The binder covers a largely helical surface on a TetR/AcrR family transcriptional regulator from Bacteroidaceae, where exposed aliphatic and aromatic side chains lie among polar and charged ones. It is a 78-residue minibinder that meets this surface with two helices and the loop between them.

Target sequence: MENNILEEKIIAVAKEVFIEKGFDGTSMSDIAARVGINRPTLHYYYRTKERMFQAVFLSIIQSFIPKIQDVFIDDNKSFPEKITVVVDTYLDVAKKNPCLPLFVVREINRNVKDFIKVVKPIYMDKFLNQIAAHLLSAMEKGEIKQIPLRIVFNTFYGLLSFPFLSKDLSFLESDKEFNALIDEWKPYMVDQMIHLLCK

Starting binder: DDDDDDDDDDDEEEEELYQELQEVNQEMQQQFEILRRNKEEGNLFSGGGPSEEVQRAFRQLFRNFVRFQSILYELLSS

The predicted pose of the binder on its target:
Amino acid sequence: MENNILEEKIIAVAKEVFIEKGFDGTSMSDIAARVGINRPTLHYYYRTKERMFQAVFLSIIQSFIPKIQDVFIDDNKSFPEKITVVVDTYLDVAKKNPCLPLFVVREINRNVKDFIKVVKPIYMDKFLNQIAAHLLSAMEKGEIKQIPLRIVFNTFYGLLSFPFLSKDLSFLESDKEFNALIDEWKPYMVDQMIHLLCK
Amino acid sequence: DDDDDDDDDDDEEEEELYQELQEVNQEMQQQFEILRRNKEEGNLFSGGGPSEEVQRAFRQLFRNFVRFQSILYELLSS
Repeated sequence: MENNILEEKIIAVAKEVFIEKGFDGTSMSDIAARVGINRPTLHYYYRTKERMFQAVFLSIIQSFIPKIQDVFIDDNKSFPEKITVVVDTYLDVAKKNPCLPLFVVREINRNVKDFIKVVKPIYMDKFLNQIAAHLLSAMEKGEIKQIPLRIVFNTFYGLLSFPFLSKDLSFLESDKEFNALIDEWKPYMVDQMIHLLCK
Repeated sequence: DDDDDDDDDDDEEEEELYQELQEVNQEMQQQFEILRRNKEEGNLFSGGGPSEEVQRAFRQLFRNFVRFQSILYELLSS
């Protein structure tokens, strides 16, 4: 129990340090100091900065996935409402975790097999299977359009992720200005996704 | 089944996807760098429109991004 509490604190602090300093600017010593533990104690949990960063990434994804799953199993929400919550949740997570979009690029470049091995169990856990089953059922019932799941996923990911991946190409001077643009764009992203899936 | 010898073919196809994902990712990084450099030099959206280099980088980036997300989806959903 106490080790689980410390591990959770380590992940939370590491996330703050990665957001503050970026991956390249963060050291394991920075994380240990901010947690209030020595470096050997930190290394008991996470031996490298890469493993620490993976833990932070997984922690964010694991908290995000249940929010999406809860929306899809809620029979009281229409598909336009479900799409709205998915977009809101993704954009909120991405704005609050600026290291997240860059993690994918960095890890695939470093070691694509390690990245897939780490991410796939969480992605395949219940998330993809449950979401896919709900979408397929809704398609069979005529509640949404008949579209290959690959196209649905790729369209959502591309629309929602590309602005963050291309953030450095914007002419905006600050994260505040960028986040305001994302907030302005959000209803259009929702509308585009509704037009994709809904009749 | 446990005795199915065809697993090697699946592993080889998956290995090609891993390599392609990494290669597409690296190509996208190169295309982002070209665009970033041109932005810093003031050449991204010059008055007469973007240069041939910038236009090519944008086209390649979008094509590769579509390929990137398709491969990533396949690897994560398999």

Nothing here was measured: all structures and binding effects are computational predictions. Each variant is made from the running best, initially the starting binder, and compared with it. Residues numbered up to 78 below are the binder's, and those above 100 are the target's.

Will E15Q+N25H+Q69K+Y73I let the binder engage the target more strongly?

Prediction: No, far less strongly. Originally, E15 forms a salt bridge with target K113, N25 and Q69 hydrogen-bond to the target's backbone, and Y73 rests against R150 and F153. The variant cannot be placed reliably. Disrupting several of these contacts could be responsible, but no single mutation can be blamed.

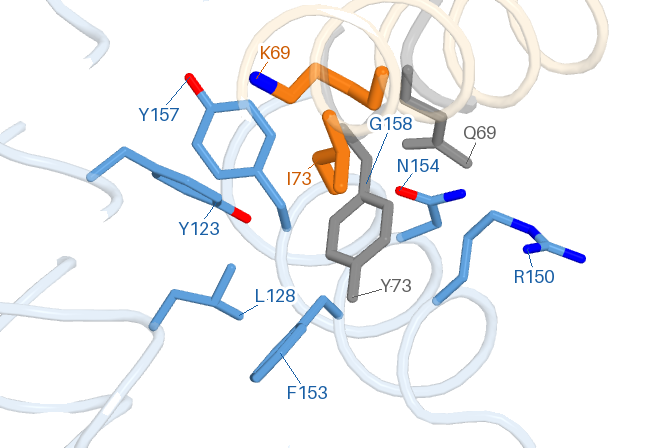
Q69K+Y73I near target R150, F153, N154 and Y157, with old side chains gray, new ones orange and target residues blue. Only one of the repeated predictions is pictured each time, with dashes for its possible hydrogen bonds; only those that persist from model to model count as bonds in the text.

True or false: L21A+L72F+L75E and the running best bind the target about equally?

Prediction: False; the variant binds far worse. L21 lies against target I108 and V112, L72 grazes F115 and I116, and L75 contacts I116. No dependable arrangement emerges afterward. Shrinking one leucine, enlarging another and charging the third plausibly spoils the fit to this nonpolar patch.

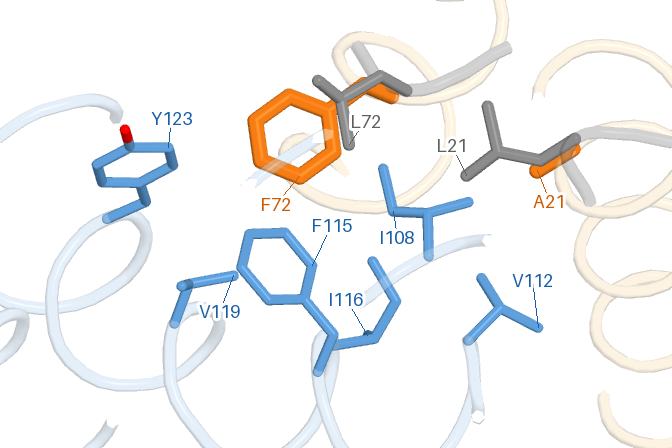
L21A+L72F near target I108, V112, F115 and I116.

Should L21N be considered a gain-of-binding variant?

Prediction: No, it loses binding, and its position on the target becomes uncertain. Leucine suits the hydrocarbon side chains of I108 and V112, whereas asparagine's amide would probably give up water there without finding hydrogen-bond partners.

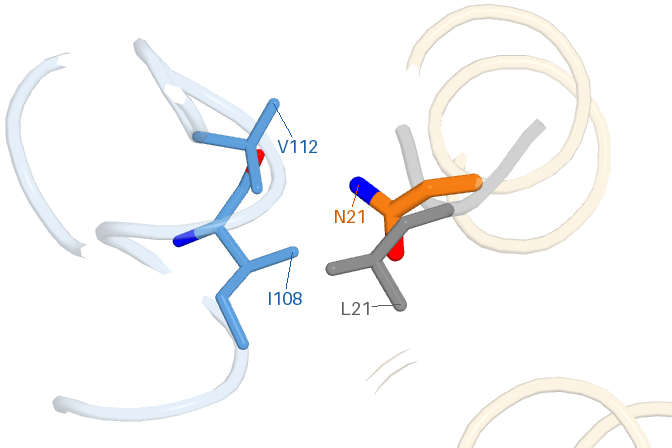
L21N beside target I108 and V112.

Is F65Q+Q69A+Y73F likely to make the binder stickier?

Prediction: Yes, likely stickier, and it becomes the running best. On the second helix, Q65 keeps only F162 from the phenylalanine's broader footprint. A69 gives up backbone hydrogen bonds but adds F153 to its neighbors N154 and Y157. F73 reaches L149 as well as R150 and F153, and unchanged L72 also meets F153. Closer nonpolar packing around that ring may outweigh the losses, though the mutations' contributions cannot be separated.

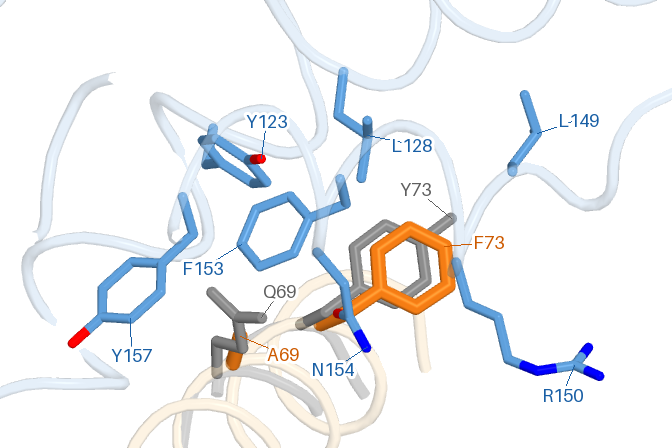
Q69A+Y73F with target L149, R150, F153, N154 and Y157.

In what direction, if any, would L76E move binding?

Prediction: Sharply downward. Near the end of the second helix, L76 leans on target K120. Glutamate could in principle pair with that lysine, yet no convincing complex results. The position appears to need nonpolar packing, perhaps along lysine's hydrocarbon stem, more than an opposite charge.

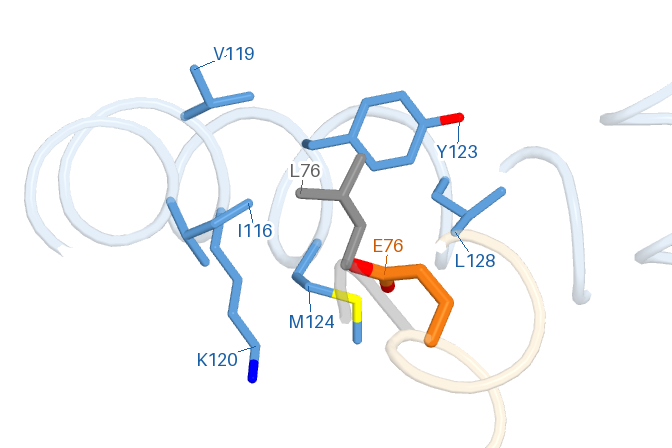
L76E overlaid on the earlier design's pose, near target I116, K120 and Y123.

For binding, is Y18L+S70D an upgrade or a downgrade?

Prediction: An upgrade, and both mutations carry forward. L18 retains the tyrosine's contacts with target V112, K113 and I116. D70 preserves serine's hydrogen bond to N154 and adds a salt bridge and a backbone hydrogen bond with R150. The charge pair is an appealing explanation, although Y18L may also contribute. Elsewhere, the R36 salt bridge to target D168 disappears.

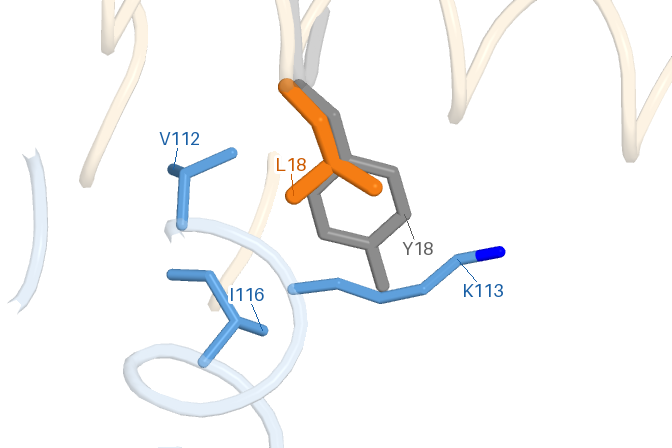
Y18L against target V112, K113 and I116.

Will N25A+Q26R+F32L+R36L let the binder engage the target more strongly?

Prediction: Yes, more strongly, making this the running best. Along the first helix, A25 trades hydrogen bonds for packing against target V105, I108 and N109. R26 settles against N109, which glutamine only brushed. L32 meets L165 in place of F162, S166 and L169, and L36 contacts D168. Unchanged M28 and F68 both gain V105, suggesting that the mutations together seat the binder more snugly there.

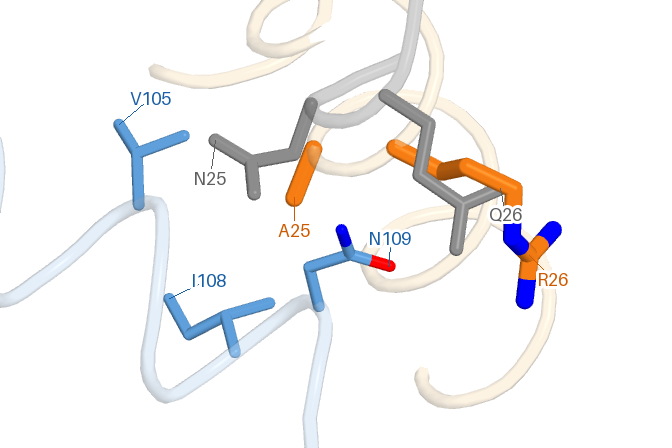
N25A+Q26R beside target V105, I108 and N109.

True or false: Q65F+V66L and the running best bind about equally?

Prediction: False; the variant binds worse. Restoring F65 recovers contacts with target Y157, G158 and L165, while A69 loses N154. Position 66 makes no lasting contact as either valine or leucine. The contacts do not readily explain the decline, and either mutation could cause it.

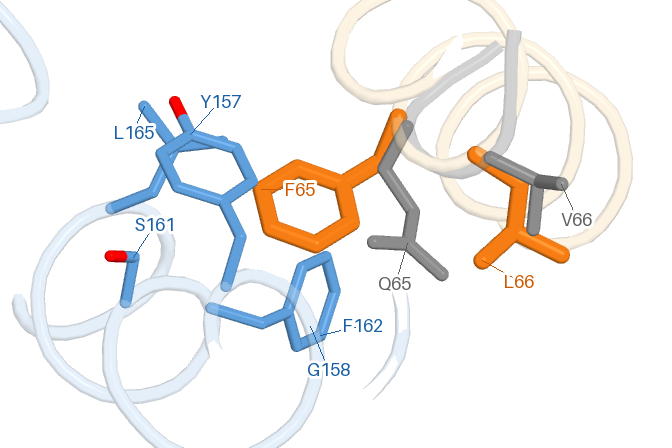
Q65F+V66L with target Y157, G158, F162 and L165.

Should M28W+Q29Y+L61W+D70Y be considered a gain-of-binding variant?

Prediction: No, it loses binding heavily. W28 spreads from target V105 to L102 and L165, W61 reaches beyond F162 to S166 and L169, and Y29 swaps a hydrogen bond to N109 for packing against R106 and N109. However, Y70 forfeits the R150 salt bridge and N154 hydrogen bond, while A25, L32 and L44 lose contacts. Lost polar pairing and crowding by large rings are both plausible causes.

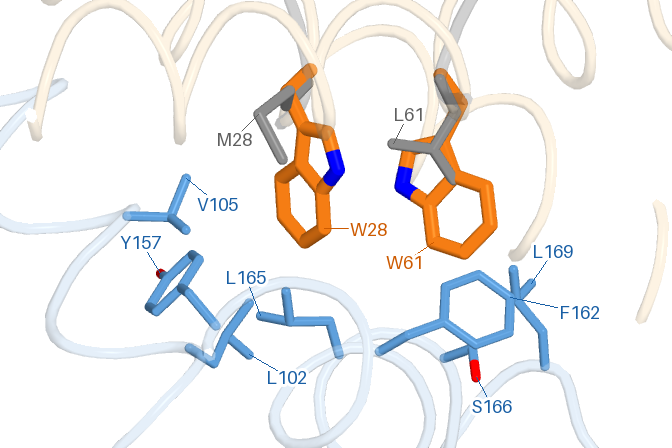
M28W+L61W with target L102, V105, F162, L165 and L169.

Is A25L+R26L+F45R+Q65L likely to make the binder stickier?

Prediction: No, likely far less sticky, with no trustworthy bound structure. In the running best, A25 sits close to the target helix bearing V105, R26 touches N109, loop residue F45 meets F171, and Q65 meets F162. Leucine may be too large at 25, or arginine a poor partner for F171, but neither idea is tested alone.

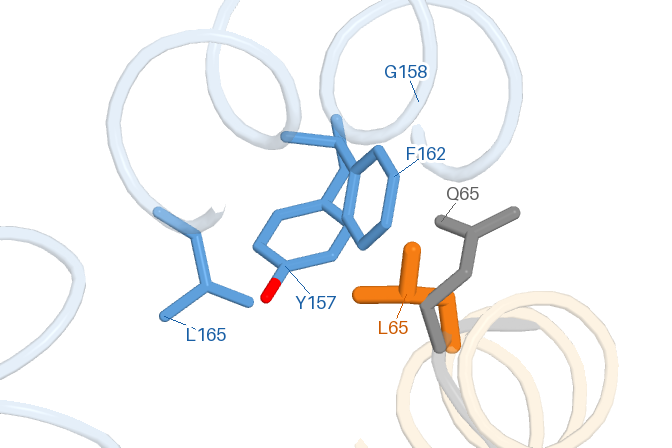
Q65L overlaid on the earlier design's pose, near target Y157, G158, F162 and L165.

In what direction, if any, would Q29L move binding?

Prediction: Upward, and the mutation is kept. Glutamine on the first helix hydrogen-bonds to target N109, whereas leucine lies across V105, R106 and N109. Covering the valine and the carbon portions of its polar neighbors seems worth more than a hydrogen bond that water can also supply.

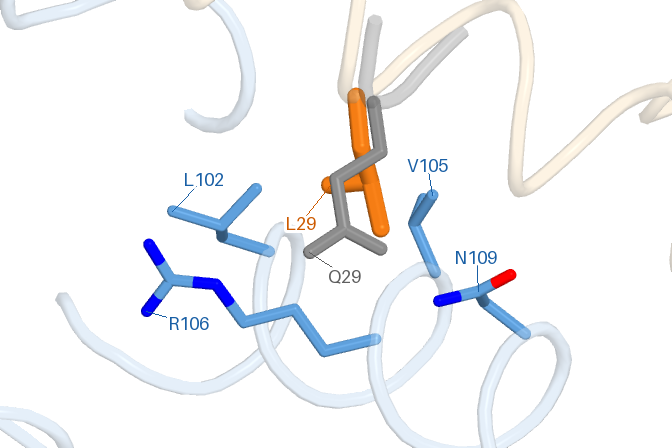
Q29L among target L102, V105, R106 and N109.

On this updated running best, is L21N an upgrade or a downgrade for binding?

Prediction: A large downgrade. L21 still rests on target I108 and V112, and with asparagine the binder finds no reliable placement. The mutations accumulated elsewhere apparently cannot compensate for this hydrophobic contact.

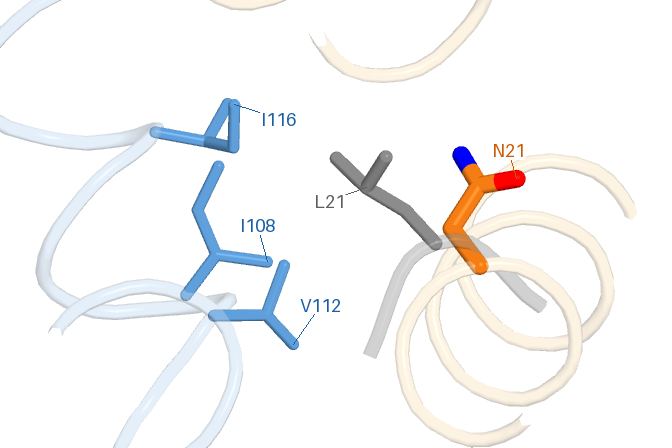
L21N overlaid on the earlier design's pose, beside target I108, V112 and I116.

Will D1S+L21N let the binder engage the target more strongly?

Prediction: No, far less strongly. The binder shifts, position 21 leaves target I108 and V112, and L72 on the other helix loses F153. Position 1, at the chain's tip, has no stable contact before or after. L21N is the likely cause, given its effect alone.

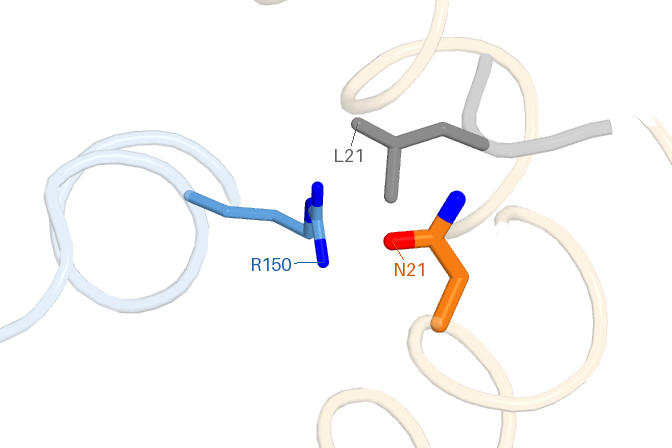
L21N with the old binder laid onto the new pose and target R150 drawn.

True or false: E74M and the running best bind about equally?

Prediction: True, about equally, so E74 stays. Neither glutamate nor methionine holds a target contact from this spot on the second helix. D70 gains a backbone hydrogen bond with N154, to little apparent effect.

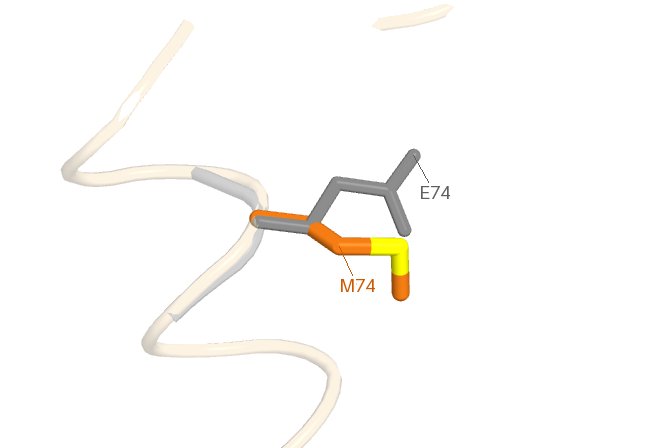
E74M, with no target residue close enough to draw.

Should L21N+L61F be considered a gain-of-binding variant?

Prediction: No, it loses a great deal of binding. The replaced leucines touch target I108 and V112 from position 21 and F162 from position 61. The new complex is too uncertain to interpret. Since L21N alone produces a similar predicted loss, this says little about phenylalanine at 61.

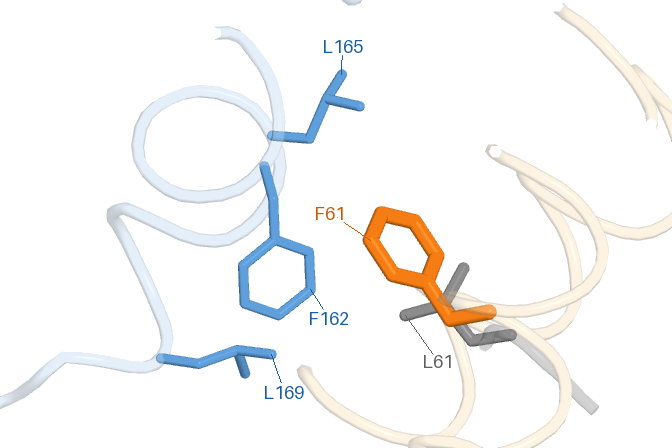
L61F near target F162, L165 and L169.

Is L44F likely to make the binder stickier?

Prediction: No, likely unchanged, and L44 is retained. Both side chains reach from the loop to target F171, and L18 regains contact with K113 in the variant. Leucine seems to provide enough nonpolar surface already.

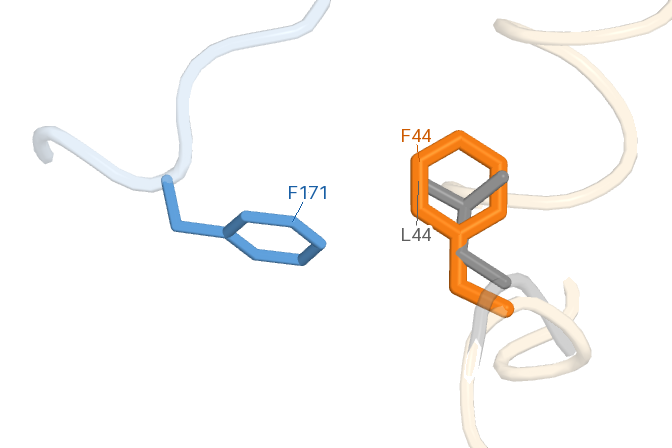
L44F beside target F171.

In what direction, if any, would D1S+L21N+E74M move binding?

Prediction: Steeply downward, without a credible bound arrangement. D1 and E74 have no persistent target partners to lose, so the likeliest cause is again the removal of leucine from I108 and V112.

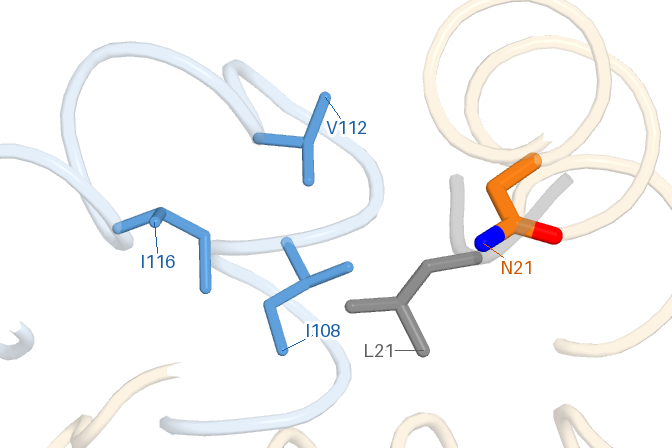
L21N superimposed on the earlier design's pose, with target I108, V112 and I116.

The best design overall carries Y18L+N25A+Q26R+Q29L+F32L+R36L+F65Q+Q69A+S70D+Y73F. It is predicted to bind far better than the starting binder, and its interface is modelled with confidence.

Final binder: DDDDDDDDDDDEEEEELLQELQEVAREMLQQLEILLRNKEEGNLFSGGGPSEEVQRAFRQLFRNQVRFADILFELLSS

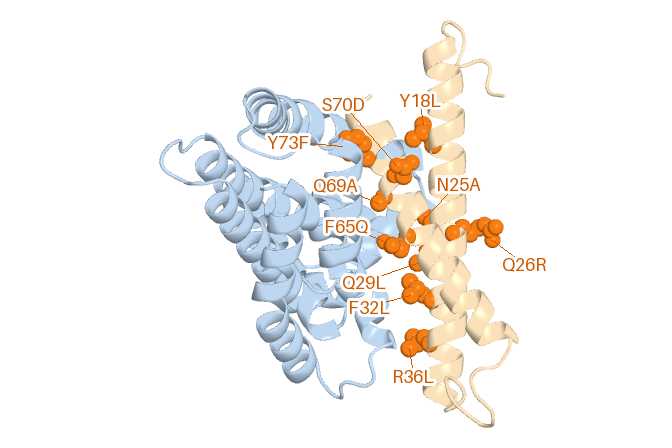
The final complex, with the target pale blue, the binder pale orange and side chains that differ from the start as orange spheres.

Against this target, the predictions favor a mostly nonpolar binding face. Single mutations give the clearest support to leucine at 21 against target I108 and V112, at 29 across V105, R106 and N109, and at 76 against K120. Grouped mutations suggest small alanines at 25 and 69, phenylalanine at 73 beside L149 and F153, and aspartate at 70 to pair with R150 and N154. Leucine serves at 18 and glutamine at 65, while loop position 44 accepts leucine or phenylalanine against F171.

The predictions disfavor a polar amide at 21 and a negative charge at 76, and they show no benefit from methionine at 74, off the interface. They also caution against adding bulk simply to touch more of the target: variants with larger rings at 28, 29 and 61, or at 65, make broader contacts there yet are expected to bind worse.